The target is bL17, a protein of the bacterial large ribosomal subunit. The site is a stretch of β-sheet with exposed hydrophobic side chains, bordered by charged residues.

Target sequence: MRHRKKTVKLGRTYSHREAMLKNMLTSLIQHETITTTETKAKALKSYADRVIHMAKNPDLATKRRLLKILKTRDAYNKLVNEIAPRYGDRKGGYTRIVKLGFRKGDGSPTAIVELVQ

Starting nanobody (VHH) sequence: QVQLQESGGGLVQPGGSLRLSCAASGFTFSSYVMGWVRQAPGEGREWVSAISSRRSRPYYADSVKGRFTIARDNVKNTLYLLMDSLKSDDTAVYYCARFSDATSDSLSHADYWGQGTQVTVSS

The two are predicted to dock like this:
Amino acid sequence: MRHRKKTVKLGRTYSHREAMLKNMLTSLIQHETITTTETKAKALKSYADRVIHMAKNPDLATKRRLLKILKTRDAYNKLVNEIAPRYGDRKGGYTRIVKLGFRKGDGSPTAIVELVQ
Amino acid sequence: QVQLQESGGGLVQPGGSLRLSCAASGFTFSSYVMGWVRQAPGEGREWVSAISSRRSRPYYADSVKGRFTIARDNVKNTLYLLMDSLKSDDTAVYYCARFSDATSDSLSHADYWGQGTQVTVSS
Repeated sequence: MRHRKKTVKLGRTYSHREAMLKNMLTSLIQHETITTTETKAKALKSYADRVIHMAKNPDLATKRRLLKILKTRDAYNKLVNEIAPRYGDRKGGYTRIVKLGFRKGDGSPTAIVELVQ
Repeated sequence: QVQLQESGGGLVQPGGSLRLSCAASGFTFSSYVMGWVRQAPGEGREWVSAISSRRSRPYYADSVKGRFTIARDNVKNTLYLLMDSLKSDDTAVYYCARFSDATSDSLSHADYWGQGTQVTVSS
């Protein structure tokens, strides 16, 4: 007997959102700055701060989780070996959002997400 | 004090080119996202282009993508906008802008800008 509820079907929408966040995170780690909508930027910042925090002193289980999150080996290696070590003393706030404003002709405001120096 | 001074505007025919410059002083230029905001007659201000502080990655509004090029010189504290293939719709006052961090849902996206430089594209 499956323990699937109706809400698990709605989890398919959350799985698509999770995949999008993983792709944006991979790009953010690779390029250290990306542009997206303000709404997606807020979701990405929250996710990226947690993932970077995990990467600062990862045990083996954490490394396995990070390999499932980052979509390329290059992004994983950069996160663990280059980016996370930058923040050894910092306890959060590894990313920032810069609002660029509205696009002309719609209401989808654009923002940059980038790593904090 | 923070100062941003634009130059390089002027009158140009459609299809022409201009290079805008912005001299920055009074702050750590390399630490900020910098960009260009324009205001056409009778319209609100709109962002045109931005360049990140990290890795100097350029971003463009859809209306100028492929025609404009933003660059920064963090040694000279200078921001540039090369505008090619200019159209009448590009006629505006162009402002060099410093963008503040958005650590909360602040409505402000530029916290300083200069006096502006006029760009006029007309036949």

All structures and binding changes here are computed predictions, not measurements. Numbering runs sequentially along each chain rather than by an antibody scheme. Every mutation is in the binder, and each variant is built on and compared with the current lead, the best design so far.

## Variant 1

With valine in place of Arg54, predicted binding rises sharply. This CDR2 arginine forms a salt bridge with target Glu32 but sits near target Arg86. Valine nestles against the target's Glu32, Glu114 and Gln117, so a compact fit and less repulsion probably outweigh the lost bridge. This becomes the current lead.

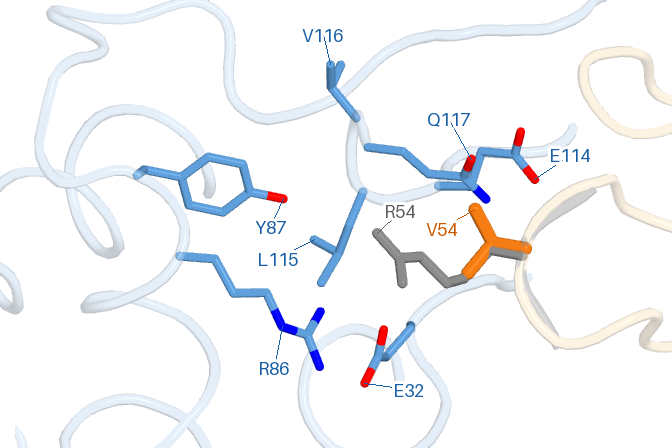
Valine (orange) replaces Arg54 (gray) near target Glu32, Arg86, Glu114 and Gln117 (blue). The close-ups each come from a single predicted structure, whose polar contacts are dashed; only those that persist from model to model count as bonds in the text.

## Variant 2

When phenylalanine in place of Ser53 and threonine in place of Arg55 enter CDR2, modelled binding declines steeply. Ser53 hydrogen-bonds to target Arg96 and Glu114, while Arg55 pairs with target Glu32 and Glu82. The variant cannot be placed reliably, and neither mutation can be singled out.

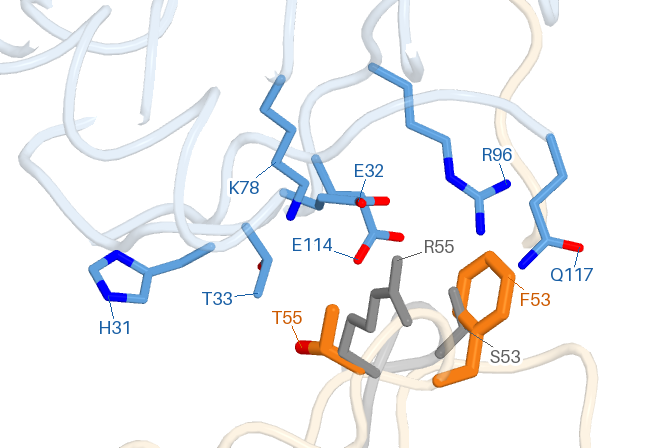
Phenylalanine replaces Ser53 and threonine replaces Arg55 near target Glu32, Arg96 and Glu114.

## Variant 3

The predicted outcome of methionine in place of Tyr59 and aspartate in place of His109 is a large loss. Tyr59 in CDR2 hydrogen-bonds to target Thr33 and Ile34, whereas His109 in CDR3 only grazes target Lys99. Losing the tyrosine may matter, but no dependable binding geometry emerges.

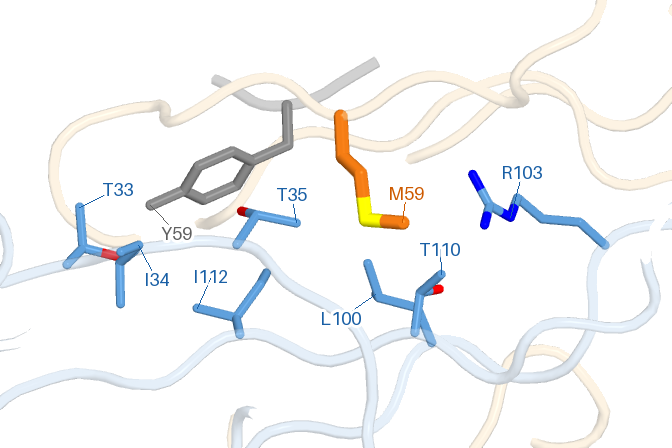
Methionine replaces Tyr59 near target Thr33, Ile34 and Thr35.

## Variant 4

The variant with glutamate in place of Phe99 and isoleucine in place of Leu107 is expected to bind far worse. Within CDR3, Phe99 rests on target Val98 and Leu100, and Leu107 brushes target Glu38 and Phe102. Charge probably suits that hydrophobic patch poorly, though the variant's placement is uncertain.

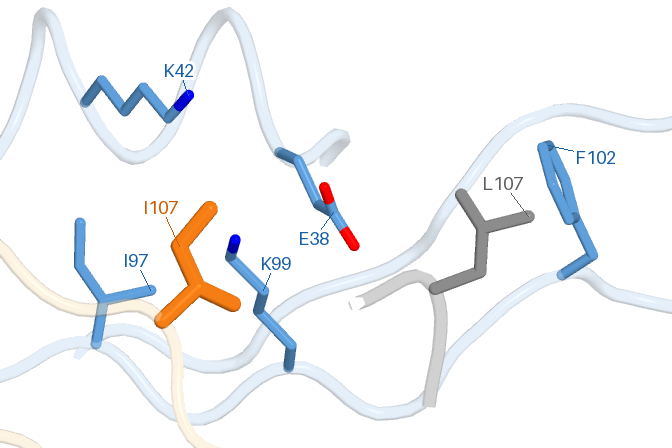
Isoleucine replaces Leu107, overlaid on the earlier pose near target Glu38 and Phe102.

## Variant 5

Leucine in place of Ala110 roughly matches the current lead in predicted binding. Neither CDR3 side chain keeps steady contact with the target. Elsewhere, binder Glu46 gains a hydrogen bond to target Lys104's backbone, and binder Asp101 loses its packing against target Arg96. The lead is unchanged.

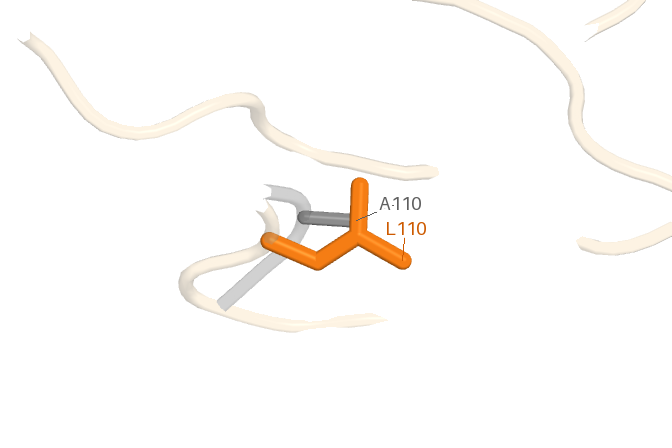
Leucine replaces Ala110, with no target residue close enough to draw.

## Variant 6

Introduced into CDR3, threonine in place of Ser100 has little effect on predicted binding. Both skim target Val98 and Lys99, and threonine's extra methyl group brings only a glancing contact with target Ile97. Serine stays.

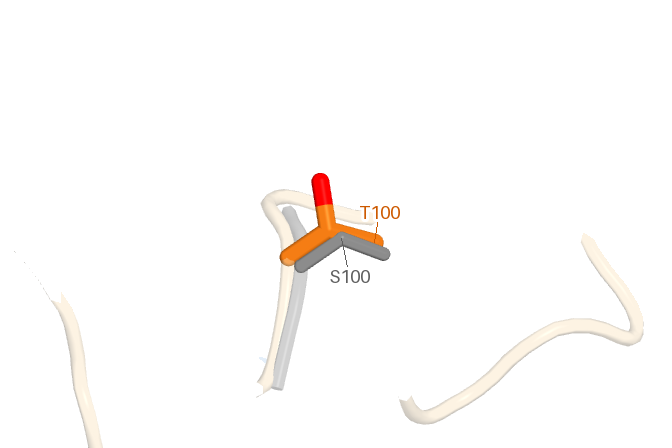
Threonine replaces Ser100, with no target residue close enough to draw.

## Variant 7

With glycine in place of His109, predicted binding goes up. Histidine hardly reaches target Lys99, whereas glycine forms a backbone-to-backbone hydrogen bond with it. Removing the side chain plausibly lets CDR3 settle against the strand. The mutation is carried forward.

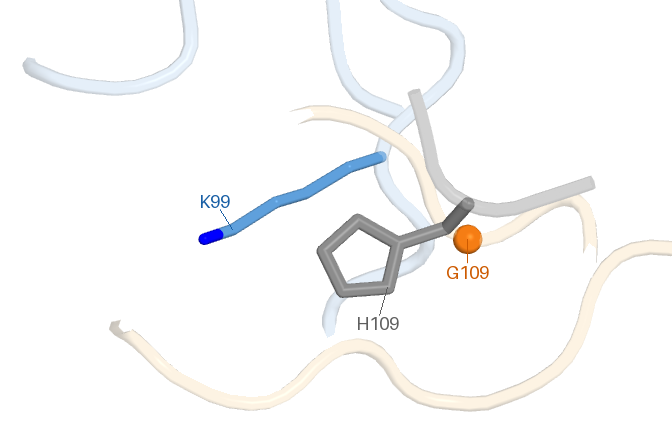
Glycine replaces His109 beside target Lys99.

## Variant 8

When histidine in place of Val54 and tyrosine in place of Arg55 are introduced, computed binding declines sharply. Of valine's target partners, histidine keeps Gln117 but loses Glu32 and Glu114. Tyrosine trades the salt bridge with target Glu32 for a hydrogen bond. Poorer packing and lost charge pairing could both contribute.

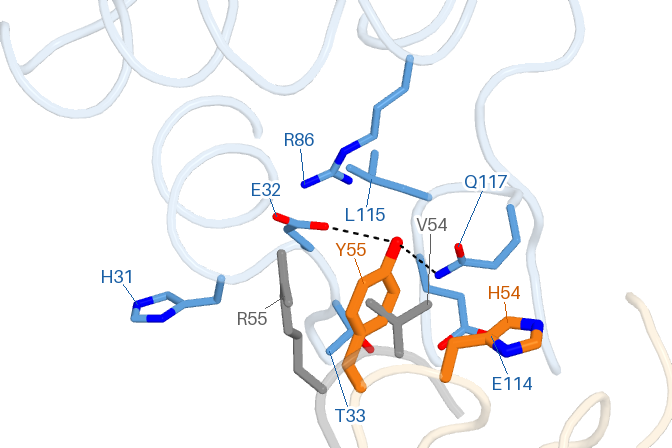
Histidine replaces Val54 and tyrosine replaces Arg55 near target Glu32, Glu114 and Gln117.

## Variant 9

The modelled result of glycine in place of Ser104 and threonine in place of Ser108 is a large loss. In CDR3, Ser104's backbone hydrogen-bonds to target Lys99, and Ser108 skims target Lys99 through Gly101. The variant has no reliable placement, and these contacts do not explain so large an effect.

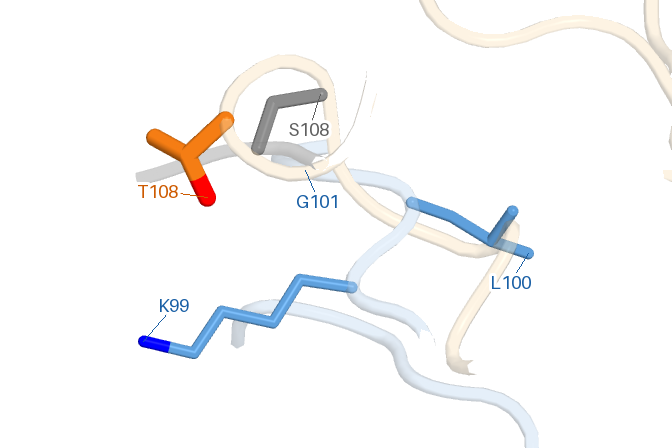
Threonine replaces Ser108, overlaid on the earlier pose near target Lys99, Leu100 and Gly101.

## Variant 10

The variant with proline in place of Leu107 and leucine in place of Ala110 is predicted to bind better. Both positions touch the target only lightly around Lys99, before and after, so contacts offer little explanation. Proline may stiffen CDR3 favorably. Leucine alone is neutral in variant 5, but that design lacks Gly109, so the credit remains uncertain. Both mutations join the current lead.

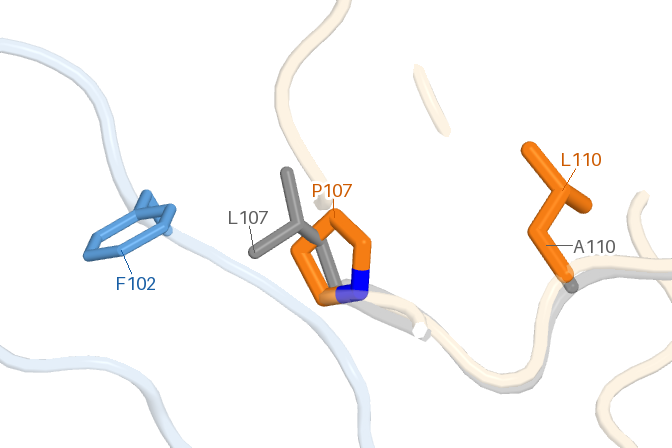
Proline replaces Leu107 and leucine replaces Ala110, shown with target Phe102.

## Variant 11

Tyrosine in place of Val54 falls far below the current lead in predicted binding. It gains a hydrogen bond to target Glu32 but gives up packing against target Glu114. Histidine loses that contact too, suggesting that rings fit here less well than a small branched side chain.

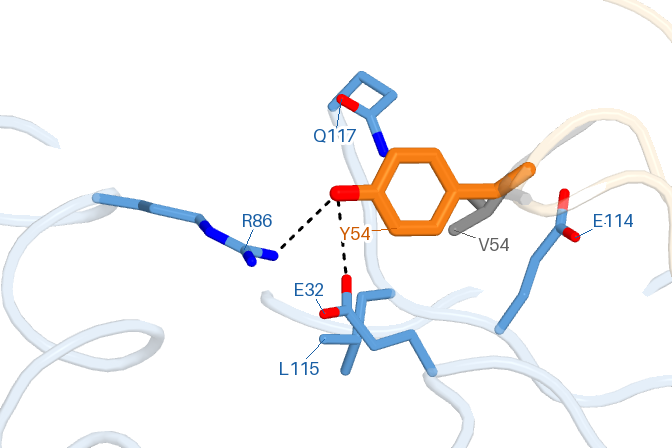
Tyrosine replaces Val54 near target Glu32, Glu114 and Gln117.

## Variant 12

Introduced together, glutamate in place of Phe99 and methionine in place of Pro107 impair modelled binding. Glutamate forms a salt bridge with target Arg96 but loses target Leu100. Methionine lies against target Lys42, Ile97 and Lys99, replacing proline's light contacts. CDR3 gains backbone bonds to target Ile97, while binder Ser31 loses its bond to target Arg96. The new contacts apparently fail to repay the rearrangement.

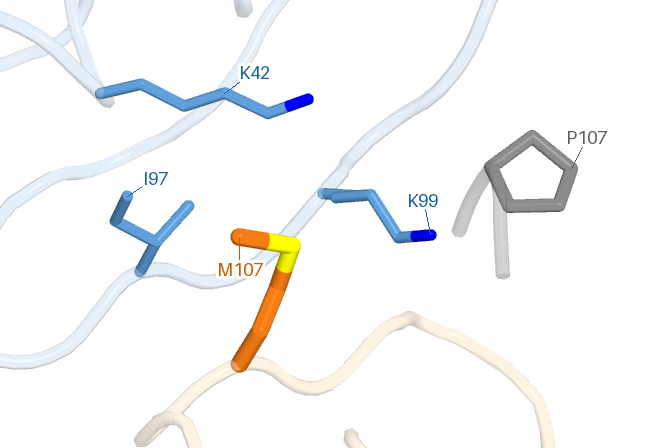
Methionine replaces Pro107 near target Lys42, Ile97 and Lys99, with the old binder overlaid on the new pose.

## Variant 13

With glutamine in place of Tyr59, predicted binding drops steeply. Tyrosine hydrogen-bonds to the target backbone at Thr33 and Ile34 and leans on target Ile34, Thr35 and Ile112. Glutamine engages only Thr35, suggesting that this position needs the ring's reach and packing as well as a polar tip.

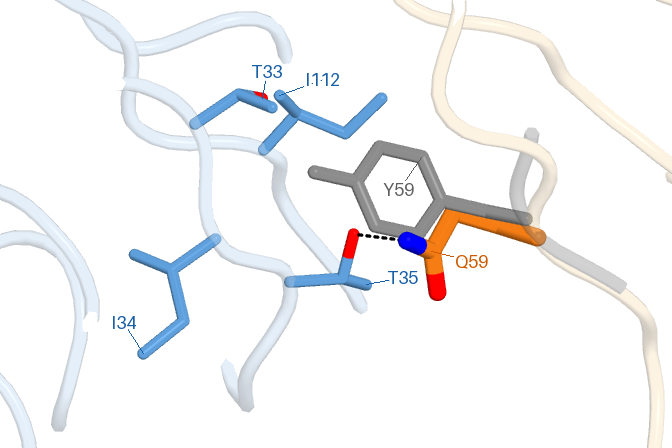
Glutamine replaces Tyr59 near target Thr33, Ile34, Thr35 and Ile112.

## Variant 14

When tyrosine in place of Ser108 enters the current lead, computed binding declines. Serine brushes target Lys99, Leu100 and Gly101, whereas tyrosine holds no lasting contact. The ring may be too bulky to lie along the strand.

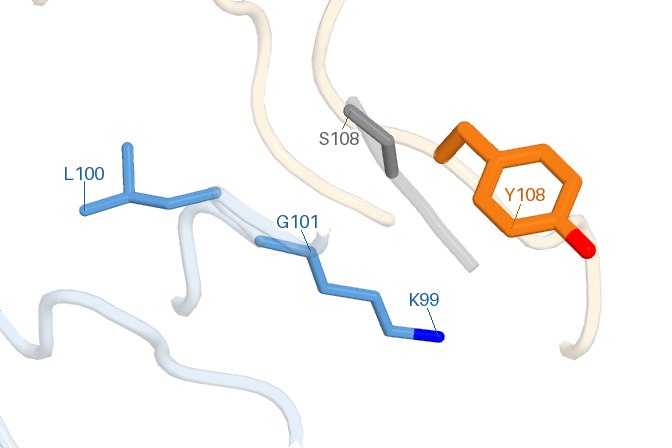
Tyrosine replaces Ser108 near target Lys99, Leu100 and Gly101.

## Variant 15

The predicted outcome of glycine in place of Phe99 is a loss. Packing against target Val98 and Leu100 disappears from this position. Neighboring CDR3 residues gain backbone bonds to target Arg96 and Gln117, but these seemingly cannot offset the missing ring and contacts lost elsewhere.

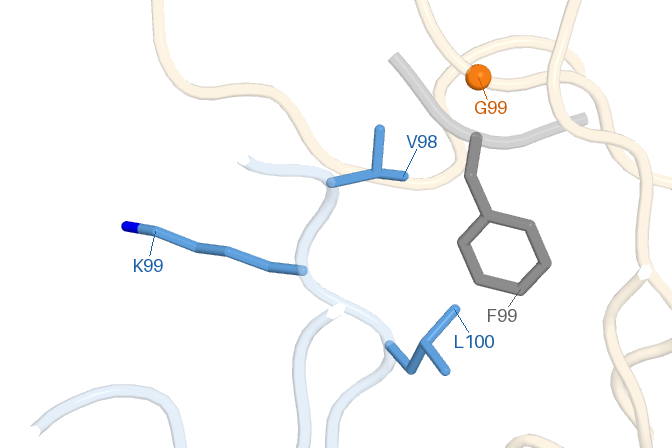
Glycine replaces Phe99 near target Val98 and Leu100.

## Variant 16

The variant with proline in place of Gly109 is expected to bind worse. Proline presses against target Lys99, but the backbone hydrogen bonds to it from binder positions 109 and 106 are lost. Proline's constrained backbone and missing amide hydrogen are plausible causes.

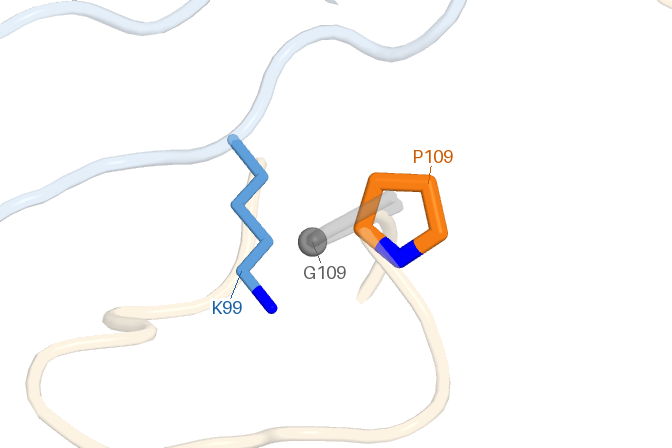
Proline replaces Gly109 beside target Lys99.

## Variant 17

Glycine in place of Arg57 greatly underperforms the current lead in modelled binding. Arginine lies along target His31 and Thr33 and hydrogen-bonds to the latter's backbone. Glycine keeps none of this, and binder Val54 and Arg55 also lose packing, suggesting that Arg57 helps seat CDR2.

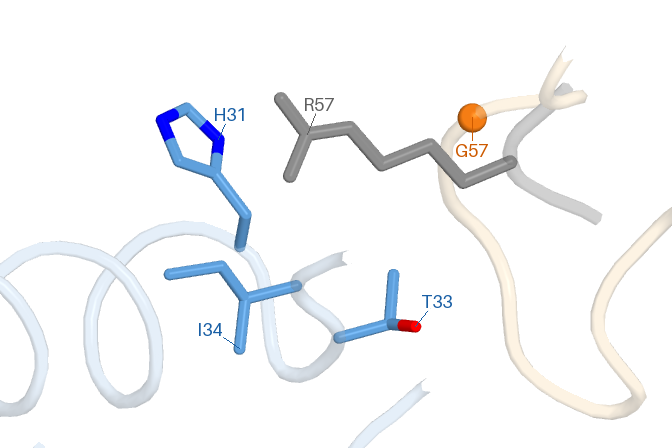
Glycine replaces Arg57 near target His31 and Thr33.

## Variant 18

Introduced together, valine in place of Ser53 and lysine in place of Arg55 leave predicted binding about the same. Valine loses serine's hydrogen bonds to target Arg96 and Glu114, while lysine keeps the salt bridge to target Glu32 but not Glu82. The lost interactions seem dispensable in this pairing. Neither mutation is kept.

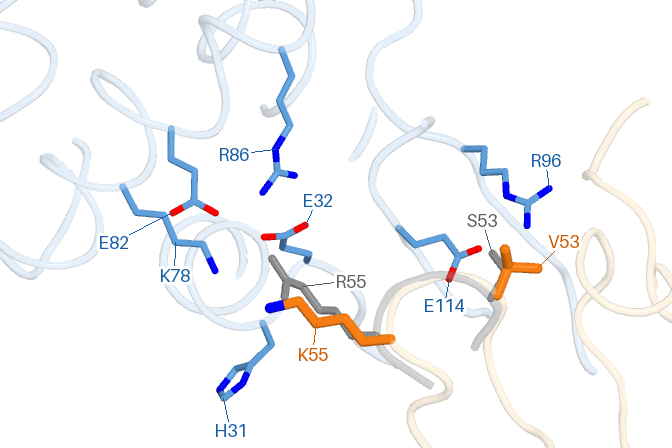
Valine replaces Ser53 and lysine replaces Arg55 near target Glu32, Glu82, Arg96 and Glu114.

## The overall best

Variant 10 is the best design, with predicted binding far above the start. It carries valine in place of Arg54, proline in place of Leu107, glycine in place of His109 and leucine in place of Ala110.

Final sequence: QVQLQESGGGLVQPGGSLRLSCAASGFTFSSYVMGWVRQAPGEGREWVSAISSVRSRPYYADSVKGRFTIARDNVKNTLYLLMDSLKSDDTAVYYCARFSDATSDSPSGLDYWGQGTQVTVSS

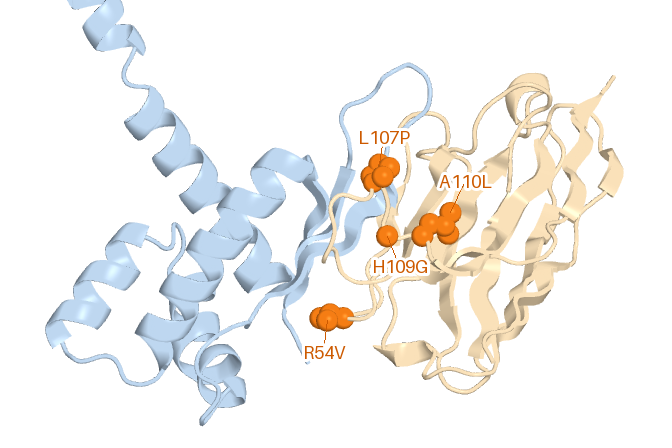
The final complex shows the target in pale blue and the binder in pale orange, with mutated side chains as orange spheres.

## What this target wants

In CDR2, the predictions favor a compact hydrophobic residue at 54, with Arg57 and Tyr59 gripping the target backbone around Thr33. A positive residue at 55 pairs with target Glu32 and appears useful, though it is never mutated alone. Binder Glu43, Asp62 and Asp101 form salt bridges with target Lys104, Arg103 and Arg96 respectively, but their importance is untested.

In CDR3, the predictions favor phenylalanine at 99 over target Val98 and Leu100, a small residue at 108, and glycine at 109 for backbone pairing with target Lys99, alongside Pro107 and Leu110 together. They argue against arginine or rings at 54, shortening residues 57, 59 or 99, bulk at 108 and proline at 109.